# Minibinder substitutions against an Enterocloster relaxase domain protein

The target is a Relaxase/Mobilisation nuclease domain-containing protein from Enterocloster.

Target sequence: MNTSTAGPGIIIIPRQEFNSYAESRNLIEYITRSGKRSNQSEDLLIIGARGVQISQGIETVIHQFEHIQGMYKPRCHTYGRHCHHEFYCLKDTLVDLCPSLFDRENMKELAYRLSDVYWEKRHQVVYAVHCPDRNTGHYHIHFAVNSICLENGHKWNTTEVYRQKRERVLNDITMQLVEKLLND

Starting minibinder: MDEKRVIELMFVAFKKRVPKKMLPVGEKLFKKASGDIELAIEVMEFFLSPEQIEELLKEVEEKL

Predicted complex (target, then binder):
């Protein structure tokens, strides 16, 4: 049962904080399955990013995050997080009711559209689609969000009010794509 | 209990409560789930809060 809002998915903000360049790197490497202990690479379906040059590789993306974090250094290094982890969990009911959503091209489109929630606020974001258990269909879309807005240095807001607002927008985007696919 | 009548009453009550912008996709999803009450309830969870679903189900029960 969805405990926060109605919708085809829920957004979870883990309690772990990422309060350094190293921890920010660790989050990016974790969700993209590019870290030293990346035994979970079998569940990685898609990666993408906004505001960074992911085609040049994950190391470049990490350095681009760090550049923005360093540009506003007193706020970032002195007073908190460098990066935030959020992930969106699709309800498995959609696998039965709209199976085409889970085709690679459509899931890539979904993840791209969902990432606008972060990029419209000009926070760099890396996203990755995981399916930990192909038999159950538990699709998670992970976001590693730069804490620092690249335009003005403001920090990403993780208050419960804003989490609920993001969840609602993410769910609206999901249902828009589902509607398009059901009309096919 | 006539399952088809229950689902029909649920559909009417569902359409009254779904946000207008979501009604087209809500109807399509509900119809795909209309053979199974439990699945229809899961579809309603995409659009309605637990409180709204509780109120909906009480309305359906009263009309049976």
């Amino acid at each position: 049962m969805n405990t926060s809002t109605a919708g085809p998915g829920i957004i979870i903000i883990p309690r772990q904080e990422f309060n350094s360049y190293a921890e920010s790197r660790n989050l990016i490497e974790y969700i993209t399955r590019s870290g030293k202990r990346s035994n979970q690479s079998e569940d990685l379906l898609i990666i993408g990013a906004r505001g960074v040059q992911i085609s040049q590789g994950i190391e470049t993306v990490i350095h681009q995050f760090e550049h923005i974090q360093g540009m506003y250094k007193p706020r970032c290094h002195t007073y908190g997080r460098h990066c935030h982890h959020e992930f969106y969990c699709l309800k498995d009911t959609l696998v039965d009711l709209c199976p085409s959503l889970f085709d690679r091209e459509n899931m890539k489109e979904l993840a791209y559209r969902l990432s606008d929630v972060y990029w419209e606020k000009r926070h760099q974001v890396v996203y990755a689609v995981h399916c930990p258990d192909r038999n159950t269909g538990h699709y998670h879309i992970h976001f590693a969000v730069n804490s620092i807005c690249l335009e003005n240095g403001h920090k990403w807001n993780t208050t419960e009010v804003y989490r609920q607002k993001r969840e609602r927008v993410l769910n609206d985007i999901t249902m828009q794509l589902v509607e398009k696919l059901l009309n096919d | 209990m006539d399952e088809k009548r229950v689902i029909e009453l649920m559909f009417v009550a569902f359409k009254k409560r779904v946000p207008k912008k979501m009604l087209p996709v809500g109807e399509k999803l509900f119809k795909k789930a209309s053979g199974d009450i439990e699945l229809a309830i899961e579809v309603m969870e995409f659009f309605l809060s637990p409180e709204q679903i509780e109120e909906l189900l009480k309305e359906v029960e009263e009309k049976l």

All structures and outcomes here come from computation, not from experiment.

## 1. p.Ser49Asp

Q: The binder's loop residue Ser49 only grazes target Ala6. What does p.Ser49Asp do?

A: It is predicted to be tolerated, and the starting design stays. Asp49 brushes target Ser4 and Ala6, while binder Pro50 settles against Ser4. This position seems too peripheral for the added charge to matter.

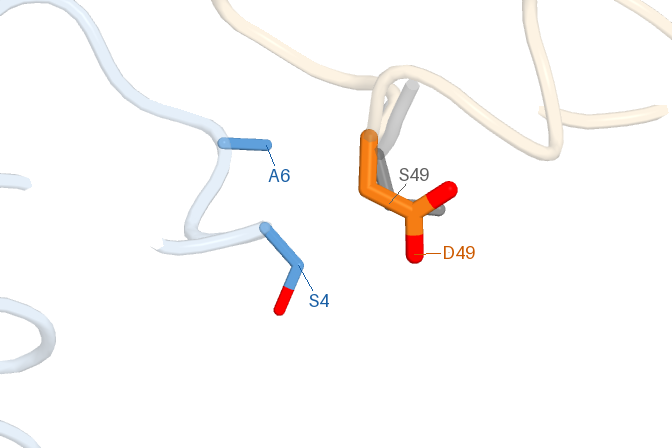
The p.Ser49Asp substitution beside target Ser4 and Ala6, with the old side chain gray, the new one orange and target residues blue. Each close-up shows one of several predicted models, with close polar atoms joined by dashes; only those that persist from model to model count as bonds in the text.

## 2. p.Phe46His and p.Phe47Arg

Q: In binder helix 3, Phe46 lies against target Gly7, Pro8, Lys91, Thr93 and Leu94, with a backbone hydrogen bond to Gly7. Its neighbour Phe47 touches target Met175. How do p.Phe46His and p.Phe47Arg fare?

A: Computed binding goes down sharply, and no reliable binding arrangement emerges. Polar or charged groups probably suit this largely nonpolar patch poorly, though either substitution could be responsible.

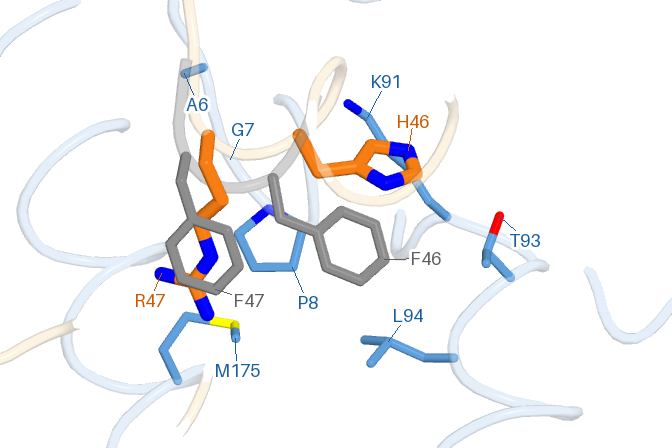
The p.Phe46His and p.Phe47Arg mutant laid onto the earlier design's pose, near target Gly7, Pro8, Leu94 and Met175.

## 3. p.Val25Gly and p.Glu45Asp

Q: Val25 in binder helix 2 rests on target Met175 and Glu179, and Glu45 in helix 3 forms a backbone hydrogen bond with target Gly7. What follows from p.Val25Gly with p.Glu45Asp?

A: The mutant scores far below the starting design and cannot be placed confidently on the target. Glycine removes a packing side chain, and both new residues favor helices less than the old ones, which may loosen the binding face.

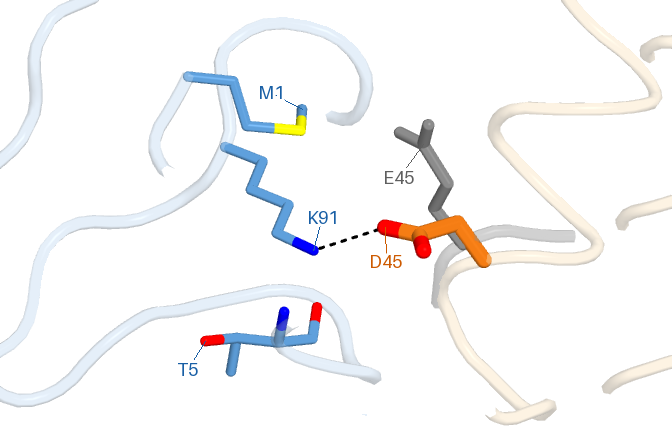
The p.Glu45Asp substitution with target Met1, Thr5 and Lys91.

## 4. p.Lys32Glu

Q: Lys32 in binder helix 2 lies across target Leu97 and Leu182. What happens when p.Lys32Glu reverses its charge?

A: The modelled interaction gets weaker. Glu32 hardly reaches Leu97 and leaves Leu182, although binder Leu29 and Val43 pick up target Met175 and Leu97, respectively. Lysine's longer hydrocarbon stem likely covers the leucines better than glutamate can.

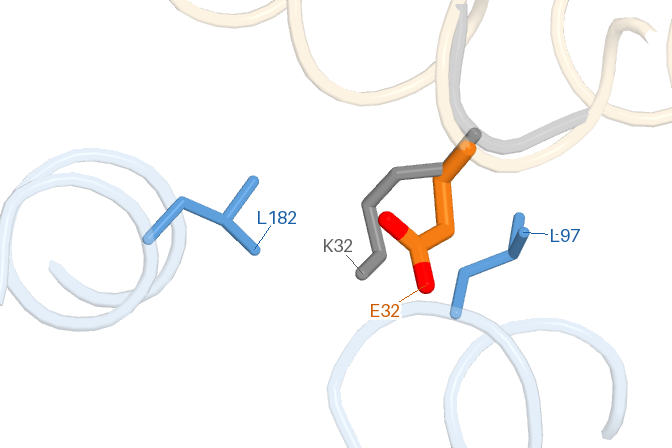
The p.Lys32Glu substitution with target Leu97 and Leu182.

## 5. p.Leu39Met and p.Phe47Met

Q: In binder helix 3, Leu39 skims target Thr93 and Leu97, while Phe47 meets target Met175. What is the effect of p.Leu39Met plus p.Phe47Met?

A: The pair is predicted to be severely damaging, leaving the binder's placement uncertain. Both positions remain hydrophobic, so shape may matter here, perhaps for the binder's own helix packing too.

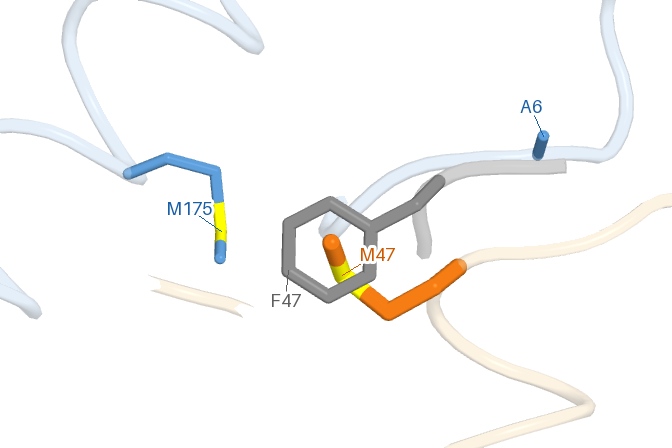
The p.Phe47Met substitution with target Ala6 and Met175.

## 6. p.Met22Ile and p.Lys28Ile

Q: The binder's loop residue Met22 contacts target Asp172 and Met175. Lys28, in helix 2, leans on target Leu182 and hydrogen-bonds to Asn183. How does the design respond to p.Met22Ile and p.Lys28Ile?

A: Computed binding goes down. Ile22 makes no consistent target contact, Ile28 keeps only Leu182, and binder Leu29 slips off target Val178. Isoleucine probably lacks the reach needed at 22, and its side chain cannot hydrogen-bond at 28.

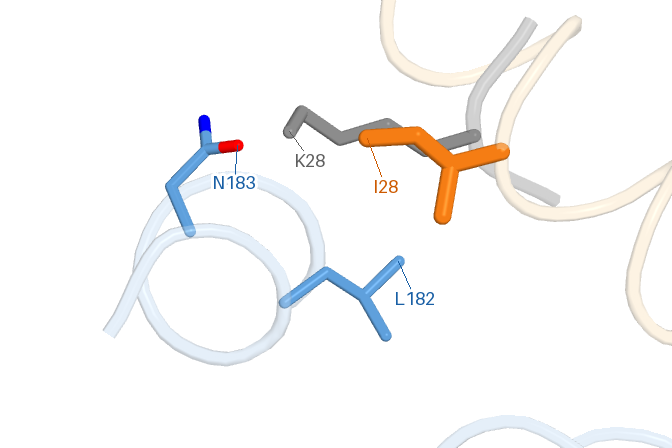
The p.Lys28Ile substitution with target Leu182 and Asn183.

## 7. p.Pro24Thr and p.Phe46Tyr

Q: Pro24 in binder helix 2 just brushes target Glu179, and binder Phe46 occupies the patch around target Pro8 and Leu94. What comes of p.Pro24Thr with p.Phe46Tyr?

A: The mutant scores about level with the starting design, which is kept. Thr24 sits against Glu179, and Tyr46 adds hydrogen bonds to target Thr93 and the Leu94 backbone. Tyr46 also reaches target Leu97, which binder Leu29 gives up. The new bonds may merely repay the cost of burying a hydroxyl group.

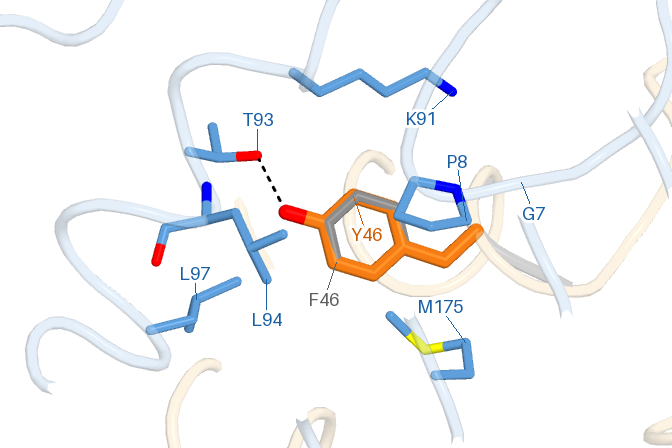
The p.Phe46Tyr substitution among target Gly7, Pro8, Thr93, Leu94 and Leu97.

## 8. p.Lys32Arg and p.Phe46Met

Q: Binder Lys32 covers target Leu97 and Leu182, and Phe46 touches target Gly7, Pro8, Lys91, Thr93 and Leu94. What do p.Lys32Arg and p.Phe46Met do together?

A: They are predicted to be advantageous, and this mutant becomes the best design so far. Arg32 keeps both leucines and hydrogen-bonds to the Leu97 backbone. Met46 retains the Gly7 backbone bond and trades Lys91 for target Met175. Binder Ala33 also gains Leu97, and Glu45 gains a backbone hydrogen bond to Lys91, though Met22 leaves target Asp172. Arginine's extra bond and methionine's flexible fit could each contribute.

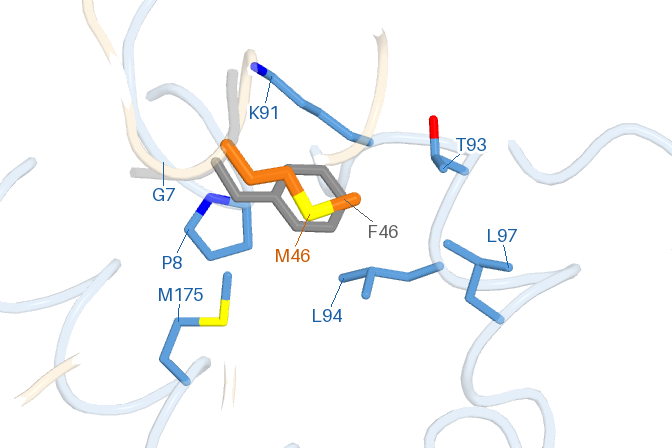
The p.Phe46Met substitution among target Gly7, Pro8, Lys91, Leu94 and Met175.

## 9. p.Lys28Arg and p.Phe47Ile

Q: Binder Lys28 engages target Leu182 and Asn183, and Phe47 rests on target Met175. Where do p.Lys28Arg and p.Phe47Ile leave the design?

A: It scores far below the best design so far. Both new residues keep their partners, so their own contacts do not explain the drop. Elsewhere, binder Met46 shifts from target Pro8 to Lys91, Ala33 loses target Leu97, and Glu45 loses its Lys91 bond. Removing the ring at 47 may unsettle the surrounding packing, but Arg28 cannot be ruled out.

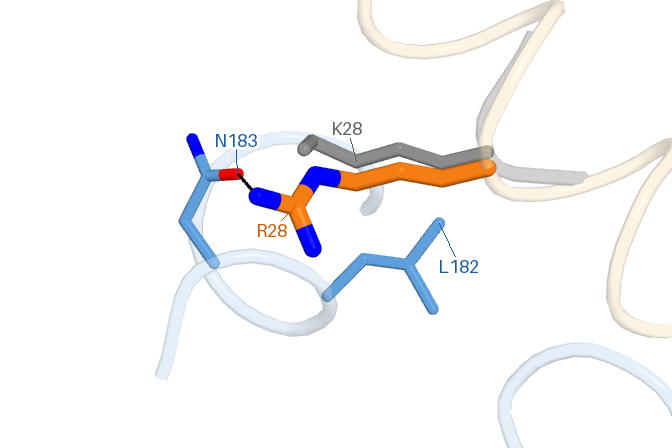
The p.Lys28Arg substitution with target Leu182 and Asn183.

## 10. p.Val25Lys and p.Leu29Ile

Q: Binder Val25 touches target Met175 and Glu179. A helical turn away, Leu29 nestles among target Leu97, Met175, Val178 and Leu182. What about p.Val25Lys with p.Leu29Ile?

A: This combination is expected to hurt badly, and it yields no trustworthy complex. Lysine brings charge beside a hydrophobic patch, while isoleucine branches closer to the backbone than leucine. Either might spoil the fit.

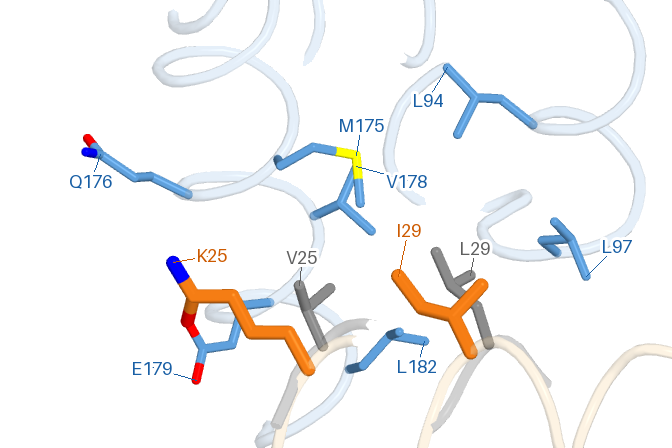
The p.Val25Lys and p.Leu29Ile substitutions facing target Leu97, Met175, Val178, Glu179 and Leu182.

## 11. p.Val25Leu

Q: With binder Val25 lying against target Met175 and Glu179, how does p.Val25Leu fare alone?

A: Computed binding is essentially unchanged, and the best design so far stands. Leu25 holds the same partners. Other contacts reshuffle, with binder Glu45 swapping its backbone bond to target Lys91 for a salt bridge. The site apparently accepts a somewhat larger aliphatic side chain without rewarding it.

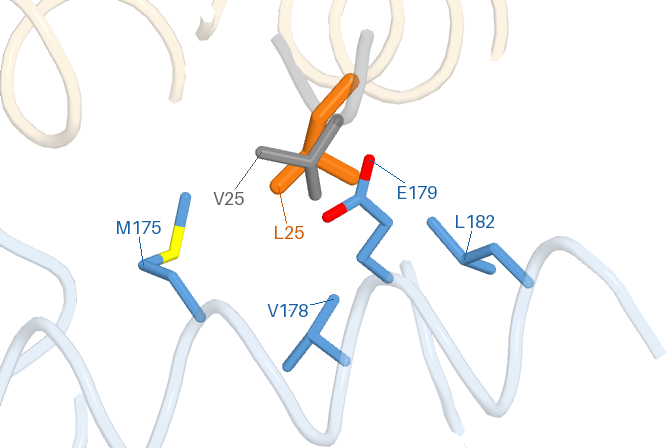
The p.Val25Leu substitution with target Met175, Val178, Glu179 and Leu182.

## 12. p.Lys28Gln and p.Glu42Gln

Q: Binder Lys28 touches target Leu182 and hydrogen-bonds to Asn183, while Glu42 in helix 3 packs against and hydrogen-bonds to target Thr93. What happens when p.Lys28Gln and p.Glu42Gln neutralize both?

A: The modelled interaction gets weaker. The glutamines preserve those contacts, and binder Met22 and Leu29 even gain target Asp172 and Leu94, respectively. Contacts therefore offer no explanation, although charged groups may make the stronger hydrogen bonds here.

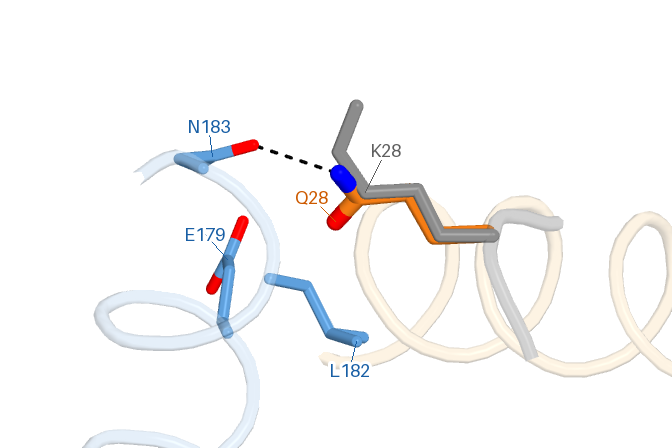
The p.Lys28Gln substitution with target Glu179, Leu182 and Asn183.

## 13. p.Pro24Asn

Q: Binder Pro24 makes only glancing contact with target Glu179. What does p.Pro24Asn bring?

A: Computed binding goes up, making this the best design so far. Asn24 lies against Glu179 and hydrogen-bonds to both it and target Asn183. Binder Val25 gains target Val178, while Glu45 drops its backbone bond to target Lys91. The amide likely suits this polar edge because it can donate and accept hydrogen bonds, unlike proline's ring.

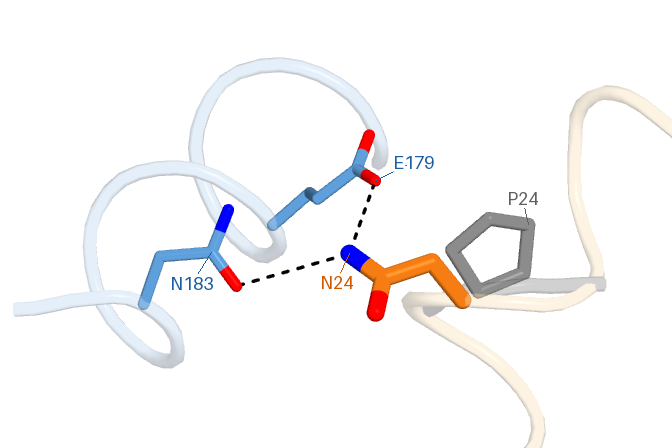
The p.Pro24Asn substitution with target Glu179 and Asn183.

## 14. p.Met22Val and p.Met46Thr

Q: Binder Met22 and Met46 both touch target Met175, and Met46 also contacts target Gly7, Pro8, Thr93 and Leu94. What results from p.Met22Val with p.Met46Thr?

A: The modelled interaction gets much weaker, with no dependable docking arrangement. Both replacements are short and branch near the backbone, so they probably cannot span the gaps that methionine fills.

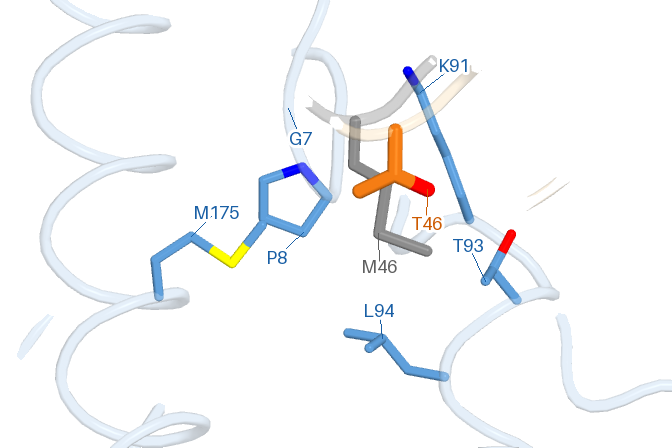
The p.Met46Thr substitution among target Gly7, Pro8, Thr93, Leu94 and Met175.

## 15. p.Asn24Pro and p.Arg32Lys

Q: Binder Asn24 hydrogen-bonds to target Glu179 and Asn183, and Arg32 to the backbone of target Leu97. What if p.Asn24Pro and p.Arg32Lys restore the starting residues?

A: The mutant scores below the best design so far. Those hydrogen bonds vanish and binder Val25 loses target Val178, though Lys32 still covers target Leu97 and Leu182. Losing Asn24 could be enough to account for this, so arginine's own contribution remains uncertain.

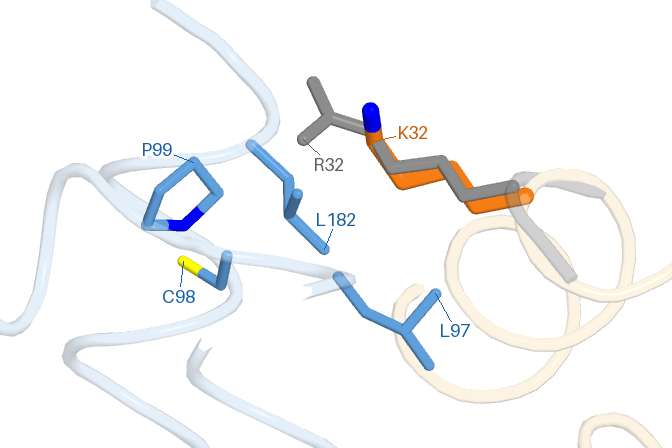
The p.Arg32Lys substitution with target Leu97, Cys98, Pro99 and Leu182.

## 16. p.Met22Tyr and p.Glu45Gln

Q: Binder Met22 rests on target Met175, and Glu45 now only skims target Ala6, Gly7 and Lys91. How do p.Met22Tyr and p.Glu45Gln perform?

A: They are expected to help, and both are carried forward. Tyr22 keeps Met175 and adds a hydrogen bond to target Asp172, while Gln45 stays at the fringe. A ring for packing and a hydroxyl for the nearby acid make tyrosine a plausible source of the gain, but it is never tested alone.

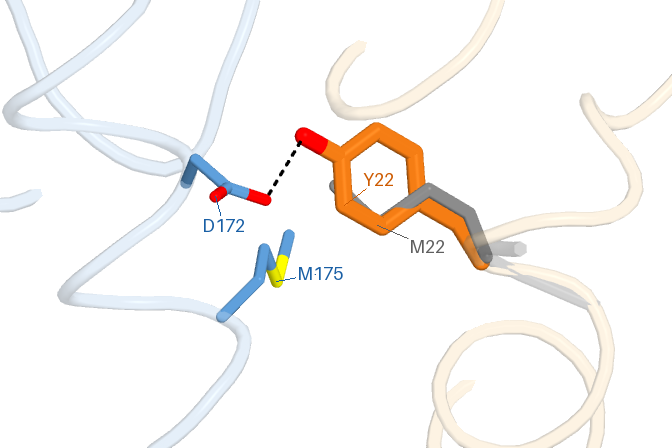
The p.Met22Tyr substitution with target Asp172 and Met175.

## What does this target want from a binder?

The best design overall is mutant 16, which carries p.Met22Tyr, p.Pro24Asn, p.Lys32Arg, p.Glu45Gln and p.Phe46Met. It scores far above the starting design, and its interface is predicted with confidence.

Final minibinder: MDEKRVIELMFVAFKKRVPKKYLNVGEKLFKRASGDIELAIEVMQMFLSPEQIEELLKEVEEKL

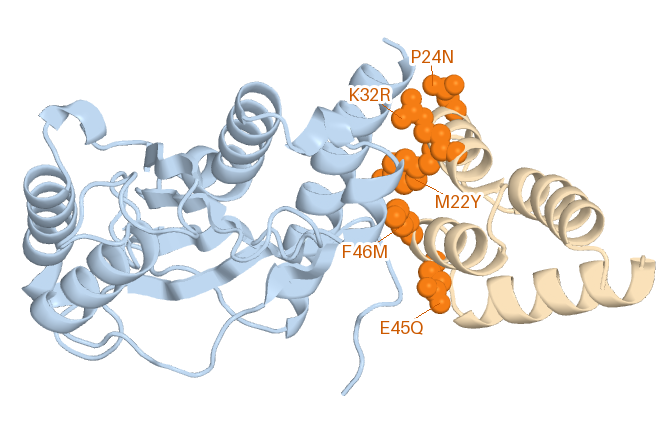
The final complex, with the target pale blue, the binder pale orange and side chains that differ from the start as orange spheres.

The predictions favor a hydrophobic centre over target Leu94, Leu97, Met175, Val178 and Leu182. On the binder, that means valine or leucine at 25, leucine at 29, phenylalanine at 47 and a large side chain at 46. Methionine at 46 belongs to the best combination, and its backbone hydrogen-bonds to target Gly7.

Around that centre, they favor polar groups with enough reach: binder Tyr22 for target Asp172, Asn24 for target Glu179 and Asn183, and a long, basic residue such as Arg32 across the target leucines. Binder Lys28 and Glu42 appear worth keeping. Binder Lys21 forms a salt bridge with target Asp172 but is never varied, while position 49 tolerates aspartate.

The modelling argues against glutamate at binder position 32. It also disfavors short, branched residues at 22 or 46, glycine or lysine at 25, and replacing Phe47, although these warnings rest on paired substitutions whose individual effects are unresolved.